A valine on a helix of the target lies beside a glycine, which has no side chain to shield it, so both its hydrocarbon branches and its backbone are within a binder's reach. The target is a nucleotidyltransferase domain-containing protein from the Terrabacteria group, and the binder is a nanobody. Every structure and outcome described here comes from computational prediction, with nothing measured.

Target sequence: MAVEQLPHEVWDIIDRIRVGYDPQRIIVFGSYARGTERSGSDLDLLVVKDTTARWADRVREVSRLVTPRRLPMDIIVKTPDEIEEALRERELFVRQIIEEGIVAYEREPASA

Starting nanobody: EVQLVESGGGLVQAGGSLRLSCVASGILVRDNVLAWYRQPPGNERDWVATINGDETAYADSVKGRFTVSRDNAKNTLYLQMNSLEPEDTATYYCWDGENDIWGQGTLVTVSS

The two are predicted to dock like this:
């Protein structure tokens, strides 16, 4: 239900990142995830990608895929290990994203 | 040096079809994230479609009408455009997402 409520322009952004960046997950959080977005609200995205790239390079690569920006957005890119570590250390920000966010895309595990 | 050269644009009646080509050099089409964008007259560049390996994504406005594909032997990216509408009138650009390189564009005009 919550996934189907995201606007079509958000789904265009998700599809561009899914295909172009090939991440493990894309999570929408913040006002868009709560359904409380207003005109001018940022689209908040957590992109989970298993990568050795530096933080700035990750964000740059994803940002190119969604240019021009039709919506203001904030993009965070973390690795699965960074997520696990944040949860072990009880980081409230990451915990809140995981608990309240909408998983808009998740890569299927390999089938046997 | 990466170069992308588009061709195949022209004047077509509404309901018609065109196939655009983007010949690449300096990269292999099979190995790169590639996309089509378009810029309607007086407007910003809009995303049309992305291809990466076997995965494709399309903007809502073109789903079911446009198909992105490639011919690896000719190192060429294609955009097959069917059921064209006047709103599809734009300069169409090929984009290499990994090097952030654009072609020169090819103009498509759809008359009513």
């Amino acid at each position: 239900m919550a996934v189907e409520q995201l606007p079509h322009e958000v789904w265009d952004i998700i599809d561009r990142i899914r295909v172009g960046y090939d991440p493990q997950r894309i999570i929408v959080f913040g006002s868009y995830a709560r359904g409380t977005e207003r005109s001018g609200s940022d689209l908040d995205l957590l992109v989970v990608k298993d990568t050795t790239a530096r933080w700035a390079d990750r964000v740059r690569e994803v940002s190119r895929l969604v240019t021009p920006r039709r919506l203001p957005m904030d993009i965070i890119v973390k690795t699965p290990d960074e997520i696990e570590e944040a949860l072990r250390e009880r980081e409230l920000f990451v915990r809140q994203i995981i608990e309240e966010g909408i998983v808009a895309y998740e890569r299927e595990p390999a089938s046997a | 040096e990466v170069q992308l050269v588009e061709s195949g644009g022209g004047l077509v009646q509404a309901g018609g079809s065109l196939r655009l080509s983007c010949v690449a050099s300096g990269i292999l089409v099979r190995d790169n994230v590639l996309a089509w964008y378009r810029q309607p007259p007086g407007n910003e560049r809009d995303w049309v479609a992305t291809i990466n390996g076997d995965e494709t994504a399309y903007a809502d406005s073109v789903k079911g009408r446009f198909t992105v594909s490639r011919d690896n032997a000719k190192n060429t990216l294609y955009l097959q455009m069917n059921s064209l509408e006047p709103e599809d009138t734009a300069t169409y650009y090929c984009w290499d997402g990994e090097n952030d390189i654009w072609g020169q564009g090819t103009l498509v005009t759809v008359s009513s």

Residues are numbered sequentially along each chain, without an antibody numbering scheme. The valine is the target's V19, and the nanobody's CDR2 surrounds it: T50, N52, E55 and A57 rest against it, and N52 hydrogen-bonds to its backbone. From CDR1, V33 covers the target's G20. From CDR3, W95 lies on the target's R64 and L65, and D100 on R64. In the framework, Y37, D46 and W47 reach the target's D12, R16, T67 and R70.

Each candidate is made from the best design so far, the incumbent, and compared with it. Replacements always refer to the nanobody.

The V33F/N52T candidate is built from the starting design, and is predicted to be much the weaker binder. It has no reliable docked arrangement, so its new contacts are unknown. Phenylalanine may be too large for the space over the target's G20, and the shorter threonine may miss the V19 backbone that N52 reaches.

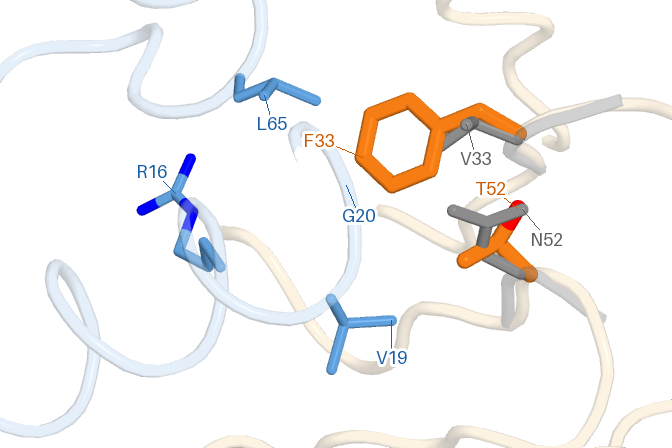
V33F/N52T near target R16, V19, G20 and L65, with old side chains gray, new ones orange and target residues blue. These views use one predicted model apiece and draw its polar contacts as dashes; the description keeps to bonds found in a majority of the models.

Predicted affinity after I51S/N52G: sharply reduced. The binder's I51 only grazes the target's V19, whereas N52 both presses on it and bonds to its backbone. Glycine has no side chain for either job, a plausible reason why no dependable complex emerges, although the serine may share the blame.

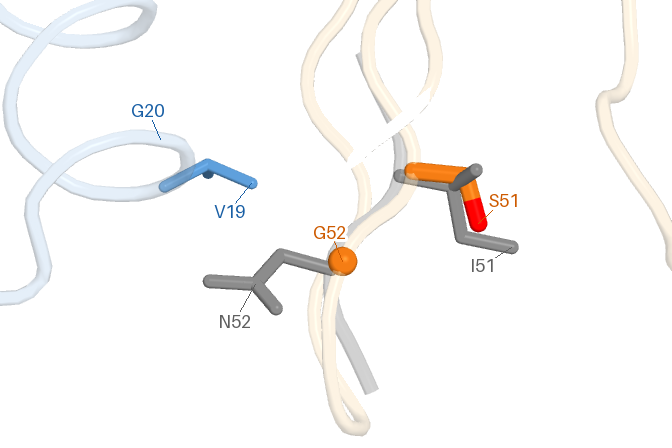
I51S/N52G beside target V19 and G20.

Carrying T56S/G97D, the nanobody is expected to bind far more weakly than the incumbent, and its placement is uncertain. The binder's T56 and G97 both make only glancing contact, G97 with the target's R64. An aspartate might seem to suit that arginine, but the target's acidic E61 is also nearby and could repel it.

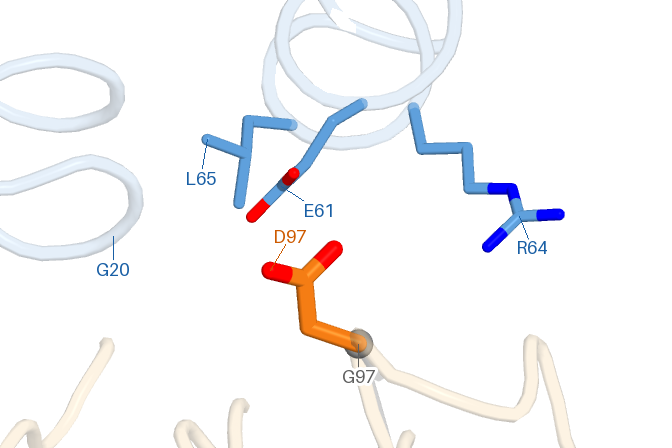
G97D with target E61, R64 and L65.

The E55R/G97I candidate is modelled as a stronger binder than the incumbent. The binder's E55 pairs with the target's R18; arginine gives that up for a salt bridge to D22 and a hydrogen bond to the V19 backbone, while still resting on V19. Opposite charges can therefore each find a partner here.

In CDR3, I97 settles against the target's R64 and L65, and its backbone hydrogen-bonds to R64. Elsewhere, the binder's N52 gains a bond to the G20 backbone and Y37 leans on T67, while A57 leaves D15 and W95 leaves L65. Either replacement could account for the gain, and both carry forward.

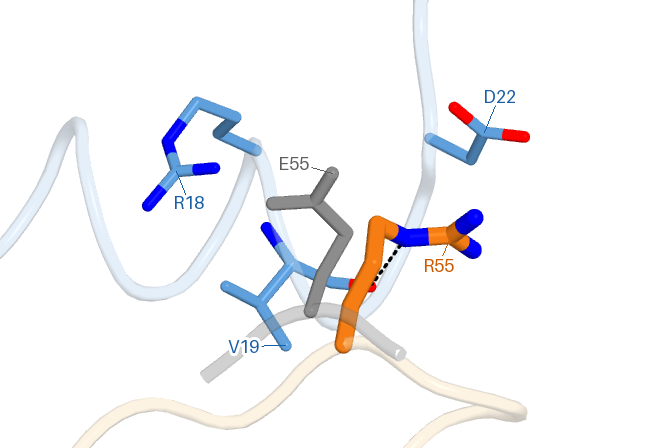
E55R with target R18, V19 and D22.

Computed affinity after A59K/I97L: improved. The binder's A59 has no consistent partner, but lysine reaches the target's D12 and forms a salt bridge. The binder's D60, previously uncomfortably close to the like charge of D12, now hydrogen-bonds to it through its backbone. W47 packs against D12 and A57 returns to D15, though the recent N52–G20 and Y37–T67 contacts disappear.

Leucine at 97 keeps the same contacts as isoleucine. That suggests the better charge match around the target's D12 matters more, although the lysine is not tested alone. This candidate becomes the incumbent.

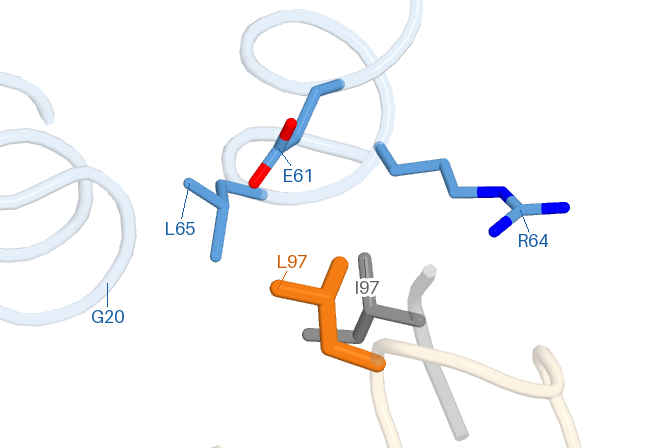
I97L with target E61, R64 and L65.

With A57S/D100E, the nanobody is probably a much weaker binder, and the prediction cannot settle on a docking position. The binder's A57 fits against the target's D15 and V19, and D100 against R64. Both replacements look mild, but serine adds a hydroxyl beside a nonpolar side chain, and glutamate pushes its charge farther out. Either could disturb a close fit.

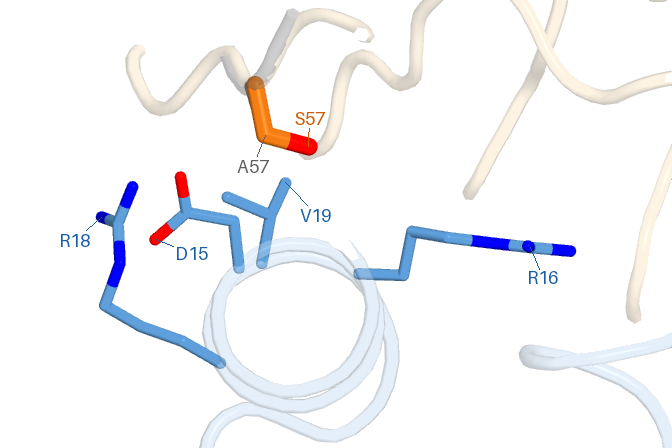
A57S among target D15, R16, R18 and V19.

The V33M/D100Y candidate is predicted to bind far less well than the incumbent. No trustworthy complex is available to explain why. Methionine may crowd the target's G20, which V33 by now only skims, and tyrosine removes a negative charge from beside the target's R64.

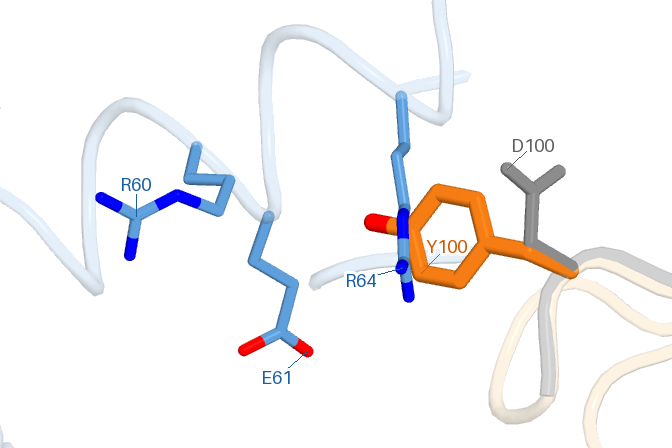
D100Y near target R60, E61 and R64.

Expected affinity after R55K/A57I: greatly reduced. The nanobody docks in a different way. The binder's K55 loses the arginine's contacts with V19 and D22 and merely brushes the target's E61, while I57 lands on D22 instead of D15 and V19. Keeping the positive charge at 55 is not enough in this pair, perhaps because isoleucine cannot fit where alanine does.

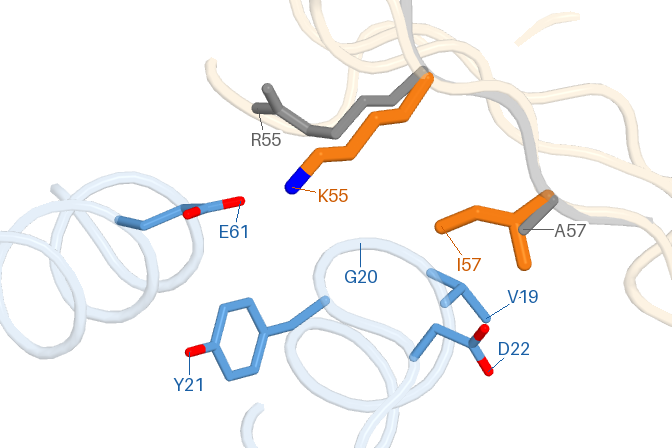
R55K/A57I with target V19, G20, D22 and E61.

Carrying T50P/D100R, the design is computed to bind much more weakly than the incumbent, with no convincing placement on the target. The binder's T50 rests on the target's V19, and proline could distort the strand that holds it there. Arginine at 100 also brings a positive charge toward the target's R64, where repulsion is likely.

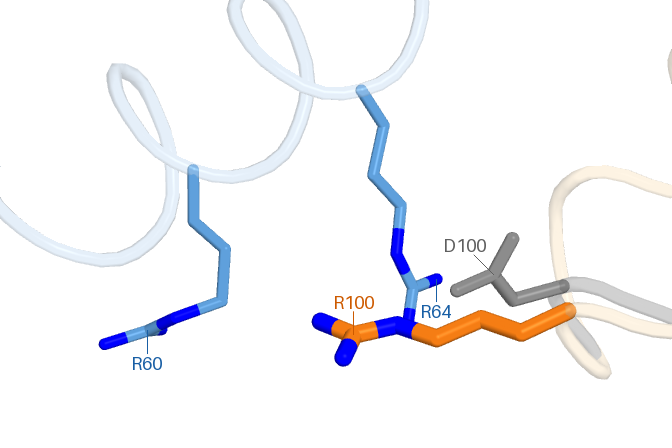
D100R near target R60 and R64.

The N32H/L97Y candidate comes out as much the weaker binder in the prediction, and its docking is unresolved. The binder's N32 has no steady partner on the target, so contacts say little about the histidine. Tyrosine may be awkwardly large where L97 lies against the target's R64 and L65.

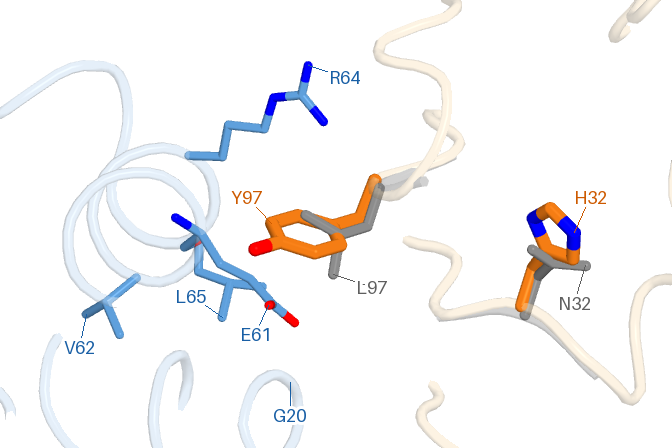
N32H/L97Y near target G20, E61, R64 and L65.

Modelled affinity after N52W/W95F: far lower. No credible complex forms. Tryptophan replaces the small amide that bonds to the target's V19 backbone with a bulky ring system, while phenylalanine offers less surface to R64 and L65 than W95 does. Both sides of the interface change at once, so the costs cannot be separated.

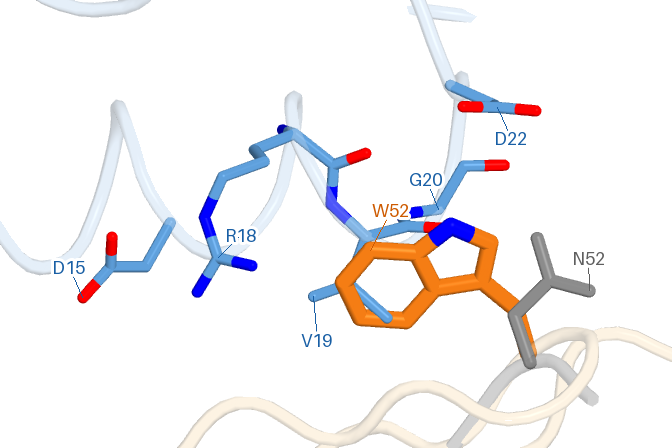
N52W near target R18, V19, G20 and D22.

With T50A/L97Y, the nanobody is expected to be far weaker at binding than the incumbent. Here a complex can be inspected. The binder's Y97 keeps the leucine's contacts and adds a hydrogen bond to the target's E61 backbone, and T56 gains a backbone bond to R18. However, A50 hardly reaches V19, and both W95 and D100 come away from the target's R64. The new hydrogen bonds apparently do not repay the lost packing.

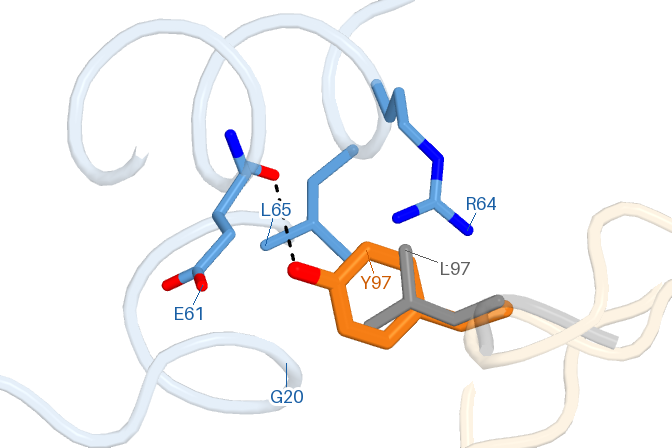
L97Y with target E61, R64 and L65.

The V33Y/W95F candidate is predicted to be a much weaker binder than the incumbent, and finds no reliable position. Like the earlier replacements at 33, tyrosine puts a larger side chain over the target's G20. Phenylalanine again shrinks the ring that covers the target's R64 and L65. Both are plausible liabilities, though neither is isolated.

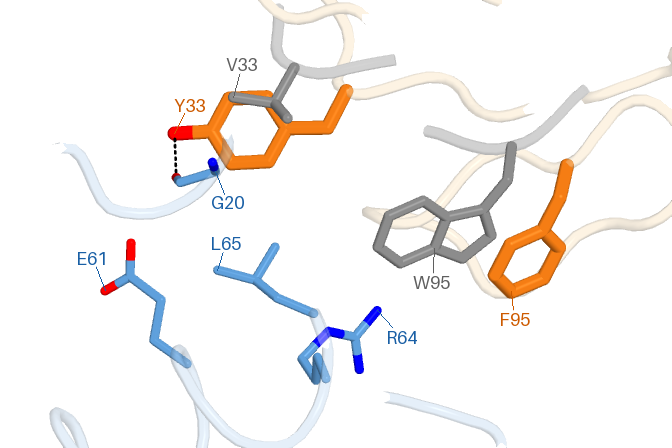
V33Y/W95F near target G20, E61, R64 and L65.

Computed affinity after T50Y/T56Y: steeply reduced. The binder's Y50 reaches beyond V19 to the target's R16 and L65, bonding to the L65 backbone, and Y56 makes a backbone hydrogen bond to R18. Meanwhile, the binder's Y37 loses its bond to R16, D60 loses its bond to D12, and W95 slips off L65. The ring at 50 seems to win its contacts by displacing established ones.

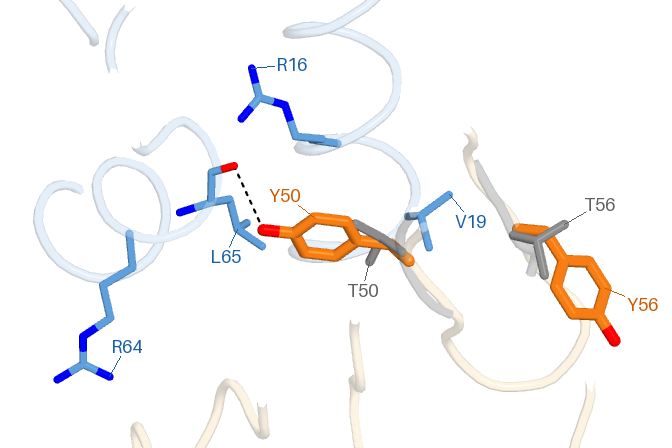
T50Y/T56Y with target R16, V19, R64 and L65.

Carrying Y58H/L97N, the nanobody is probably a stronger binder than the incumbent. The binder's H58 just skims the target's D12, as the tyrosine does. N97 gives up the leucine's packing and backbone hydrogen bond, retaining only a light touch on the target's R64 and L65. The contacts do not explain the gain, but they suggest that a hydrophobic side chain at 97 is dispensable. Both replacements are kept.

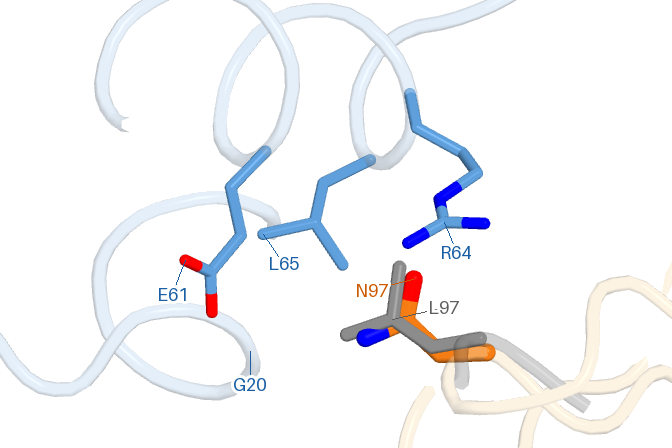
L97N with target E61, R64 and L65.

The A57K/N97D candidate is modelled as much the weaker binder, with no dependable docked structure. Lysine could in principle pair with the target's D15, but it must fit into alanine's space against V19, with R16 and R18 close by. Aspartate again places a negative charge near the target's E61. Crowding, repulsion or both may be responsible.

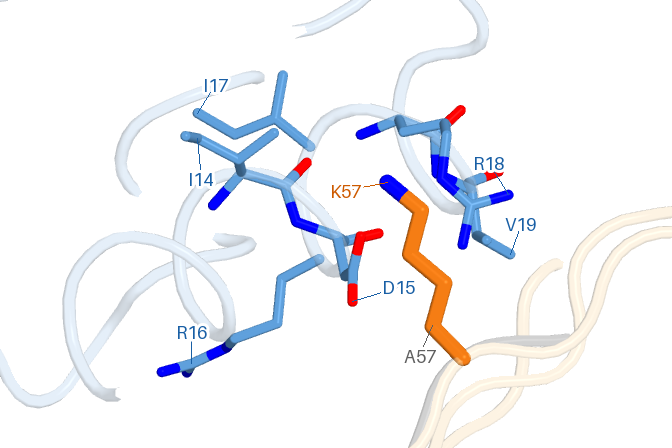
A57K among target D15, R16, R18 and V19.

The best design overall carries E55R/Y58H/A59K/G97N. It is predicted to bind far better than the starting nanobody, and its interface is modelled with confidence.

Final nanobody: EVQLVESGGGLVQAGGSLRLSCVASGILVRDNVLAWYRQPPGNERDWVATINGDRTAHKDSVKGRFTVSRDNAKNTLYLQMNSLEPEDTATYYCWDNENDIWGQGTLVTVSS

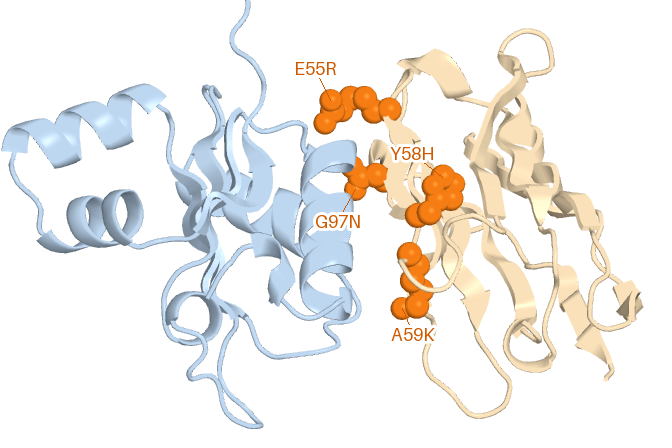
The final complex, with the target pale blue, the nanobody pale orange and side chains that differ from the start as orange spheres.

For this target, the predictions favor a close fit of modest side chains around V19 and G20: the binder's V33, T50 and A57 for packing, and N52 for its hydrogen bond to the target's backbone. Arginine at 55 also rests on V19, although its salt bridge to D22 is not a steady feature of the final model.

The target's acidic residues appear to suit lysines, with the binder's K59 pairing with D12 and K63 with D15, while the binder's D60 touches H8 and bonds to D12 through its backbone. The framework supplies Y37 for hydrogen bonds to the target's R16 and T67, W47 to cover D12 and R16, and D46 to pair with R70. Over the target's R64 and L65, the models favor the broad ring of W95, with D100 beside R64. Position 97 accepts isoleucine, leucine or asparagine.

The predictions argue against added bulk at 33, 50, 52 and 57, trimming 50, 52 or 95, aspartate or tyrosine at 97, and replacing D100. Because replacements come in pairs, these cautions describe patterns rather than individual effects. Above all, the models disfavor new contacts that come at the expense of established packing.